Q: The target is Translin, with this sequence: MAQSMSDIFLSFQQYLETEQDLREEIRVVVRELEQTARGILTILQGIHQPDGLSKIPELCQKSKAAFANVKNQFQVLKSKVPENQYYRFHDHWRFVSQRLVFLAALTTYLESETLIQREEVAAMLGVGLVGTGV

The starting binder is a nanobody, numbered sequentially along its chain: QVQLQESGGGLVQAGGSLRLSCAASGSISSFSLMGWYRQAPGKEREFVATITDAGLPRYADSVKGRFTISRDNAKNTVYLQMNSLKPEDTAVYYCAVLDLDSPPSGGLFSYWGQGTQVTVSS

In silico complex, binder last:
């Protein structure tokens, strides 16, 4: 149906409000991811302490437990963003994702004698392949 | 932005030695992984060795006992000492860096060097 100019204006305002609400929901989840990432970083910095090498199994176990929270947080984020609109919002979590990729790679490196593959990182984060975004 | 420059490649007889160096310019987080990959013609790039900023090395099975990785954190430089070289070590050797704040670059490692040729003659 054709609408008056007033109806068109109101529809545009509702669109902007919905857009702003979605961005705020994304920011909340990203802040939680950042807090979890800082926690993992603190755990893994333990390798630099005296006797840090002897603590590697303990540090890895704590780190892996925290990655379970990362998986949940990415699932929440995924549920808020329509699949065809990931490109519009990807910058919100780009930096924390980069940190989490490093932290996942380091955790696996410390636990195994082999370098992590991108598929293993994706599994730890609960997302698709590294480089494809959330 | 980080730029990587490899050096130390060349031609060597089987059983010989080479030392590769890779200097990183620009800002690298002190929390990082540095390493070496190699690619022979017609083959996929393969892992050789990595080392953390804390000095914890890892090696591919094919090079264990022959190659030693080390790094100088003050210079942001990683080294690969290659001993007992074999013709199958012939490849272009690439330096790679992943640090805390680097974006992925089509794989796990964010920054790659231009490569240096190592040729081992029989």
């Amino acid at each position: 149906m054709a609408q008056s100019m007033s109806d068109i204006f109101l529809s545009f305002q509702q669109y902007l409000e919905t857009e702003q609400d979605l961005r705020e929901e994304i920011r909340v989840v990203v802040r939680e991811l950042e807090q979890t990432a800082r926690g993992i970083l603190t755990i893994l910095q333990g390798i630099h302490q005296p006797d840090g090498l002897s603590k590697i199994p303990e540090l890895c176990q704590k780190s892996k437990a925290a990655f379970a929270n990362v998986k949940n947080q990415f699932q929440v984020l995924k549920s808020k963003v329509p699949e065809n609109q990931y490109y519009r919002f990807h910058d919100h979590w780009r930096f924390v994702s980069q940190r989490l990729v490093f932290l996942a790679a380091l955790t696996t490196y410390l636990e195994s004698e082999t370098l992590i593959q991108r598929e293993e990182v994706a599994a730890m984060l609960g997302v698709g392949l590294v480089g494809t975004g959330v | 932005q980080v730029q990587l420059q490899e050096s130390g490649g060349g031609l060597v007889q089987a059983g010989g030695s080479l030392r590769l160096s890779c200097a990183a310019s620009g800002s690298i987080s002190s929390f990082s992984l540095m390493g070496w990959y190699r690619q022979a013609p017609g083959k996929e790039r393969e892992f050789v060795a990595t080392i953390t900023d804390a000095g914890l090395p890892r090696y591919a099975d094919s090079v264990k006992g022959r190659f030693t990785i080390s790094r100088d954190n003050a210079k942001n430089t990683v080294y690969l000492q290659m001993n007992s070289l074999k013709p199958e070590d012939t490849a272009v050797y690439y330096c790679a860096v992943l640090d805390l704040d680097s974006p992925p670059s089509g794989g796990l490692f964010s920054y790659w060097g231009q490569g240096t040729q190592v040729t081992v003659s029989s």

How does it sit?

A: It covers a mostly helical surface. Binder Phe31 nestles among target Leu41, Leu44 and Leu106, while CDR2 surrounds target Tyr109. CDR3 covers target Phe102 and forms a salt bridge with Arg99, and the framework leans on target Leu115. All structures and effects on binding here are computed, not measured.

Q: What does the first step, Thr52→Leu/Arg58→Lys/Leu98→Thr, do to complex formation?

A: It is predicted to favour it, and this becomes the baseline. Leu52 adds target Leu106 to the existing Tyr109 contact, plausibly burying more hydrophobic surface. Lys58 still hydrogen-bonds to the target backbone, and Thr98 stays against target Phe102. No single edit can take the credit.

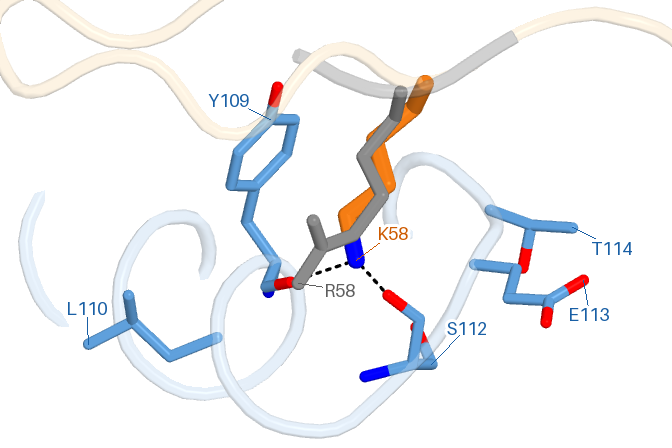
Arg58→Lys near target Tyr109, Ser112 and Glu113, with the old side chain gray, the new one orange and target residues blue. Here and below, any dashes link polar atoms that lie close in one sampled model; only those that persist from model to model count as bonds in the text.

Q: Is Leu100→Trp expected to enhance or reduce affinity?

A: It is expected to enhance it, so Trp100 joins the baseline. Leucine touches target Leu41, Arg99 and Phe102. Tryptophan also reaches Ala37, Arg38 and Leu103 and adds a backbone hydrogen bond to Arg99. Its broad ring probably fills space that leucine leaves open.

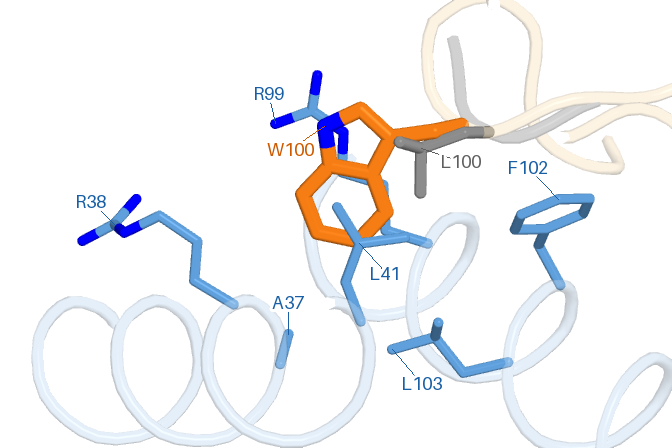
Leu100→Trp among target Ala37, Arg38, Leu41, Arg99, Phe102 and Leu103.

Q: Can I order Leu52→Tyr without worrying about losing binding?

A: No, binding is predicted to drop, so Leu52 stays. Tyrosine keeps the contact with target Tyr109 and also meets Leu106, so the local contacts don't explain the loss.

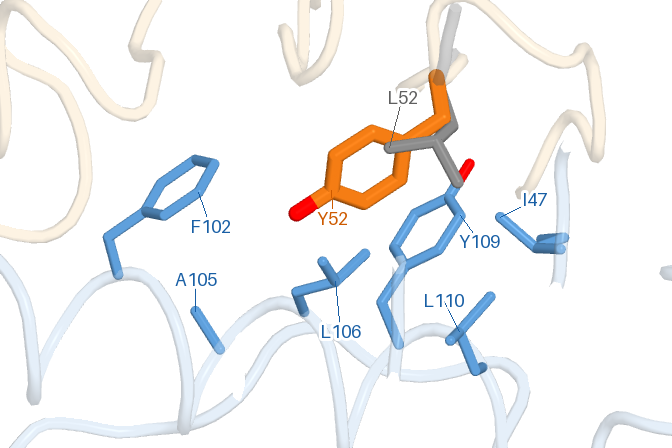
Leu52→Tyr beside target Leu106 and Tyr109.

Q: Should Phe31→Gly/Leu56→Gly bind worse than the baseline?

A: Yes, far worse by prediction, and no reliable pose emerges. In the baseline, Phe31 lies against target Leu41, Leu44, Ile47 and Leu106, and binder Leu56 against target Leu53. Glycine presumably gives up that packing and loosens the loops. Neither edit is kept.

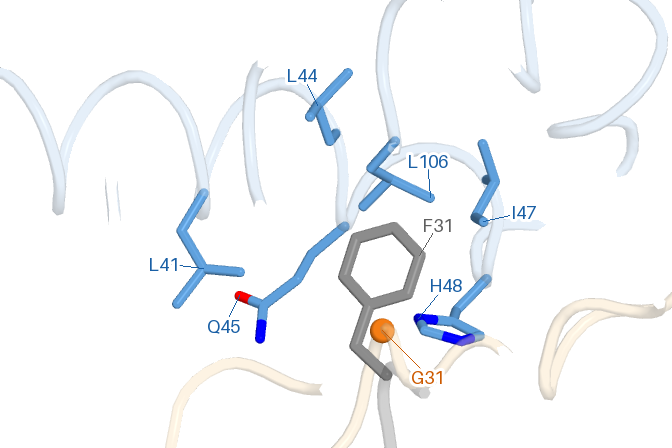
Phe31→Gly with target Leu41, Leu44, Ile47 and Leu106.

Q: Could Pro57→Asn cost the binder some grip?

A: Yes, the modelled grip loosens, and proline stays. Either residue only grazes target Tyr109, but binder Thr50 loses its backbone hydrogen bond to that tyrosine. Proline's rigidity may help shape CDR2.

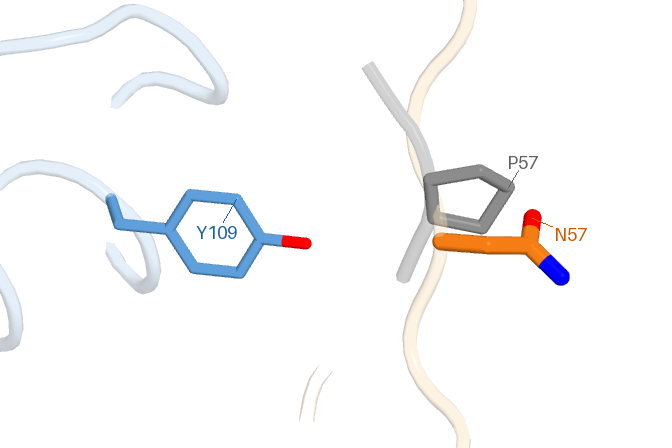
Pro57→Asn beside target Tyr109.

Q: Does Asp99→Asn/Asp101→Gln/Leu108→Ile make a weaker binder?

A: Yes, it is predicted to be much weaker and is set aside. Ile108 adds target Ala105, but neither Asn99 nor Gln101 holds a steady contact, and the salt bridge to target Arg99 disappears. Binder Trp100 also slips from target Ala37 and Arg38, suggesting a less well seated CDR3.

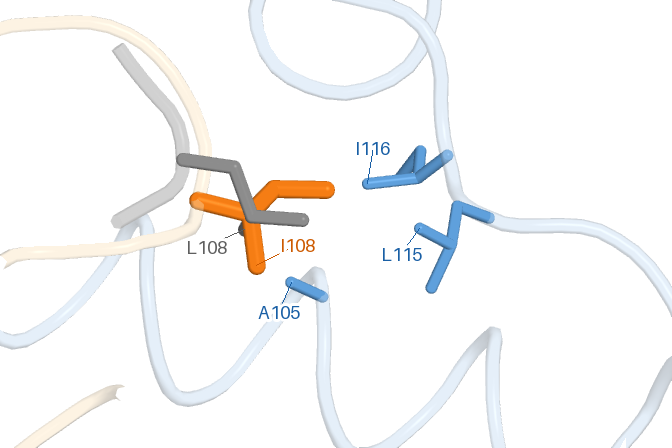
Leu108→Ile near target Ala105, Leu115 and Ile116.

Q: How does Asp99→Leu/Pro104→His/Leu108→Glu affect complex formation?

A: It is predicted to disfavour it, so the baseline stands. Pro104 rests on target Val101 and Phe102, and binder Leu108 on target Leu115. None of the replacements makes lasting contact, and the pose moves. Histidine and glutamate probably suit that nonpolar surface poorly.

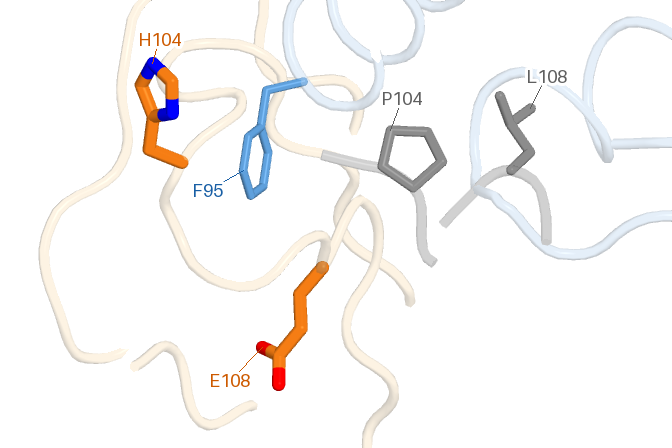
Leu108→Glu and Pro104→His with target Phe95, the old binder laid onto the new pose.

Q: Would Ser30→Arg/Asp99→Glu raise or lower affinity?

A: It is expected to lower it, and the pair is dropped. Arg30 hydrogen-bonds to target His48, which serine only brushes, while binder position 99 remains peripheral. Elsewhere, hydrogen bonds to target Tyr109 and Arg99 are lost, though the cause of the decline is unclear.

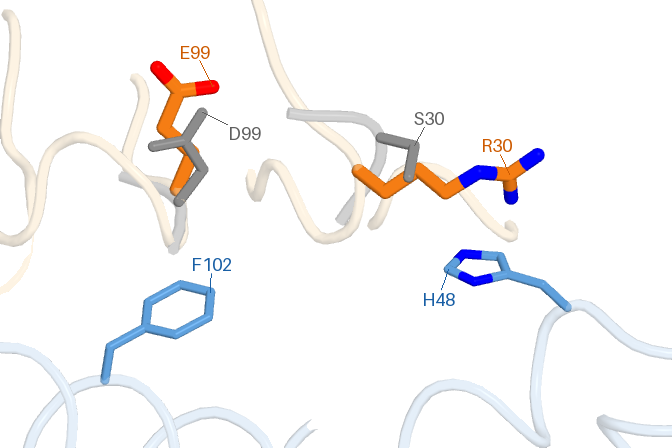
Ser30→Arg and Asp99→Glu with target His48 and Phe102.

Q: Is Leu52→Phe/Asp53→Glu/Thr98→Pro safe to order?

A: No, predicted binding falls sharply, with no dependable pose, so the baseline holds. The original residues touch target Tyr109, hydrogen-bond to His48 and rest on Phe102, respectively. Extra bulk, a longer acid or proline's backbone constraint could each be responsible.

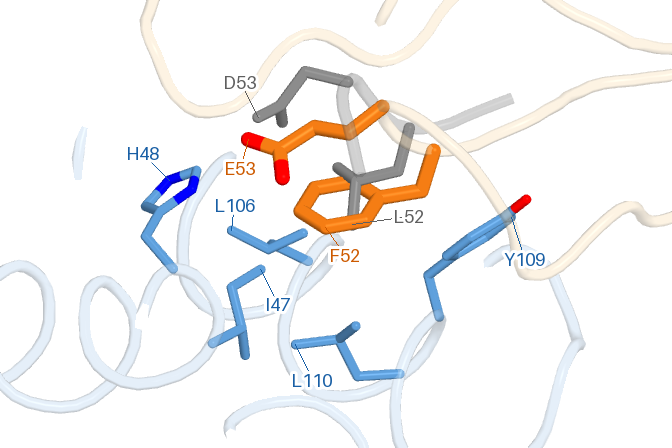
Leu52→Phe and Asp53→Glu with target His48, Leu106 and Tyr109.

Q: Should Asp99→Glu alone bind worse than the baseline?

A: No, it is predicted to bind about the same, and Asp99 stays. Both acids merely skim target Phe102. This points to binder Arg30, alone or in combination, as the liability in the earlier pair.

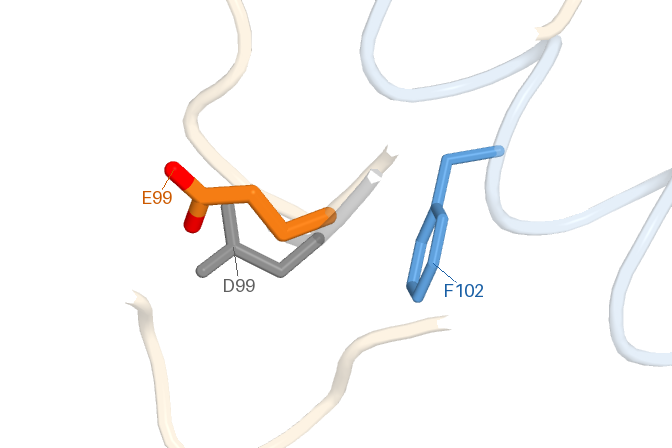
Asp99→Glu beside target Phe102.

Q: Might Leu52→Gln loosen the grip?

A: Yes, the computed grip slackens, so leucine remains. Glutamine still touches target Tyr109 and adds a backbone hydrogen bond, but binder Thr50 loses a hydrogen bond there. With tyrosine also faring worse, this site seems to prefer a medium-sized nonpolar side chain.

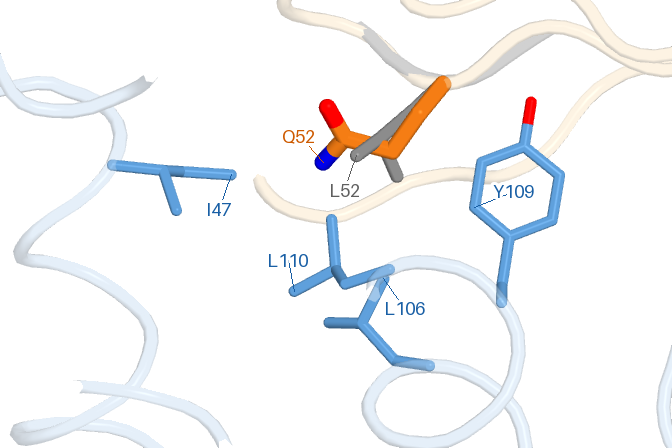
Leu52→Gln among target Ile47, Leu106, Tyr109 and Leu110.

Q: Does Ser30→Asp/Thr98→Phe weaken the binder?

A: Yes, it is modelled as weaker and is not kept. Asp30, like serine, hardly reaches target His48. Binder Phe98 extends from target Phe102 to Val101 and Ala105, while binder Trp100 loses target Arg38. The added ring may crowd CDR3, but its effect isn't isolated.

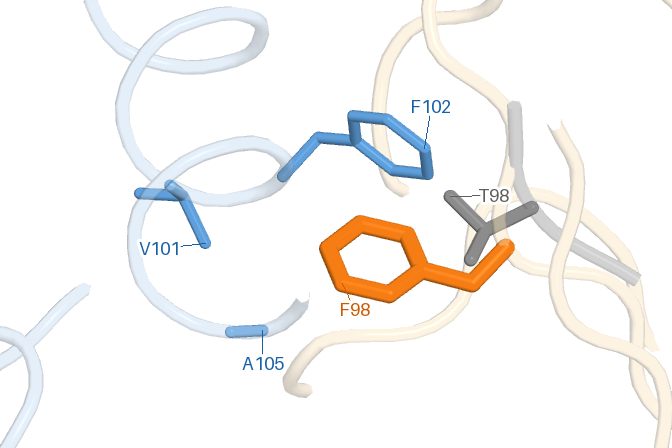
Thr98→Phe against target Val101, Phe102 and Ala105.

Q: What is the prediction for Lys58→Gly/Trp100→Glu/Gly106→Ser?

A: Complex formation is predicted to be strongly disfavoured, so the baseline stays. Gly58 gives up lysine's packing against target Tyr109 and Glu113. Of tryptophan's packing partners, Glu100 retains only target Leu41. Binder Ser106 loses a backbone hydrogen bond to target Gly133, and the binder shifts position.

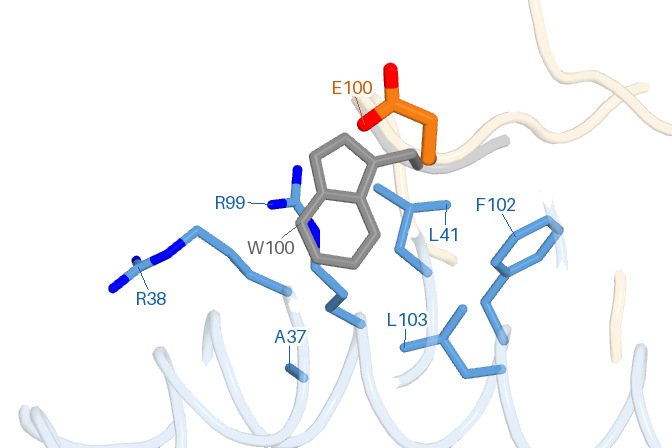
Trp100→Glu among target Leu41, Arg99, Phe102 and Leu103.

Q: Is Gly106→Ser alone enhancing or reducing?

A: It is expected to be neither, and is not adopted. Serine again loses the bond to target Gly133 and just grazes Arg118. That bond appears dispensable, which implicates binder positions 58, 100 or both in the previous step.

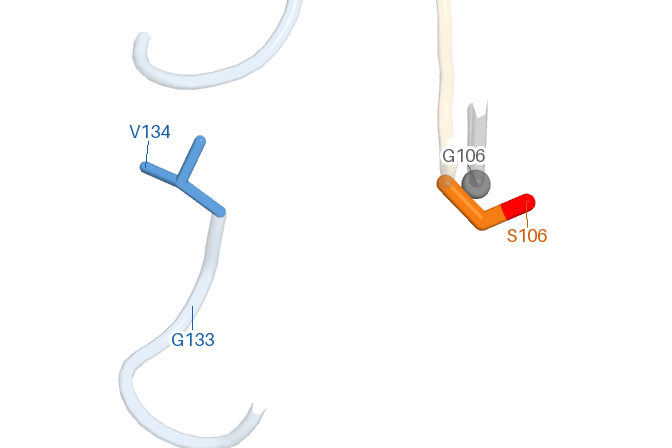
Gly106→Ser near target Gly133 and Val134.

Q: Can I order Phe31→Leu/Asp101→Asn without sacrificing binding?

A: Yes, binding is predicted to improve, making this the baseline. Leu31 keeps target Leu44, Gln45, Ile47 and Leu106 but releases Leu41 and His48. Binder Asn101 replaces the salt bridge to target Arg99 with a hydrogen bond. Binder Ser30 now bonds to target Gln45, and binder Leu52 meets target Ile47, perhaps because the smaller Leu31 lets the loops settle closer.

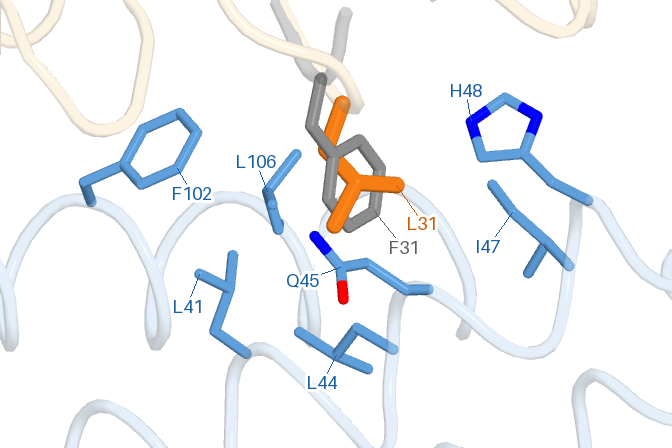
Phe31→Leu among target Leu44, Gln45, Ile47 and Leu106.

Q: Should Ile51→Val/Thr98→Asn/Asn101→Val bind worse than that baseline?

A: Yes, it is predicted to bind far worse and is discarded. Val51 still scarcely meets target Tyr109, and binder Asn98 keeps the contact with target Phe102. Valine at 101 cannot supply the side-chain hydrogen bond to target Arg99, a plausible but unisolated cause.

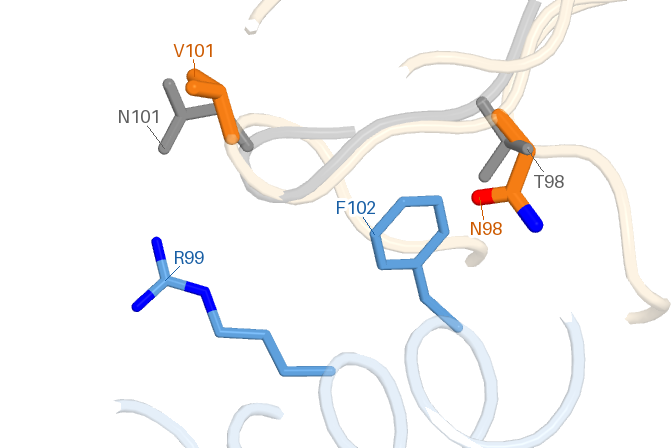
Thr98→Asn and Asn101→Val with target Arg99 and Phe102.

Q: Which design is best overall?

A: The one carrying Phe31→Leu/Thr52→Leu/Arg58→Lys/Leu98→Thr/Leu100→Trp/Asp101→Asn. It is predicted to bind far better than the start, with a confidently modelled interface. Its sequence is: QVQLQESGGGLVQAGGSLRLSCAASGSISSLSLMGWYRQAPGKEREFVATILDAGLPKYADSVKGRFTISRDNAKNTVYLQMNSLKPEDTAVYYCAVTDWNSPPSGGLFSYWGQGTQVTVSS

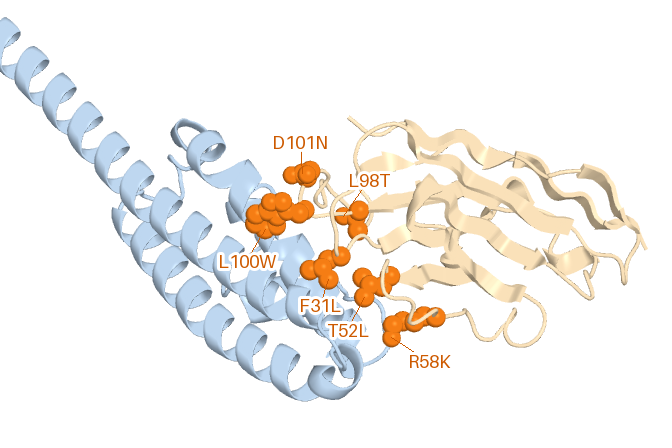
The final complex, with the target pale blue, the binder pale orange and side chains that differ from the start as orange spheres.

Q: What does this target want from a binder?

A: The predictions favour hydrophobic packing across its helices, edged with hydrogen bonds. The clearest case is the large aromatic at binder position 100, spanning target Leu41 and Phe102. Leucine suits binder positions 31 and 52, near target Ile47. Position 101 appears to need a polar partner for target Arg99, though not necessarily a charged one. The favoured design also keeps binder Thr50, Pro57 and Lys58 around target Tyr109, a small Thr98, and nonpolar Pro104 and Leu108.

The predictions argue against tyrosine or glutamine at binder position 52 and asparagine at 57. Less certainly, because the edits come in groups, they discourage cutting packing residues down to glycine or placing acids on hydrophobic patches. Extra contacts alone do not ensure better predicted binding.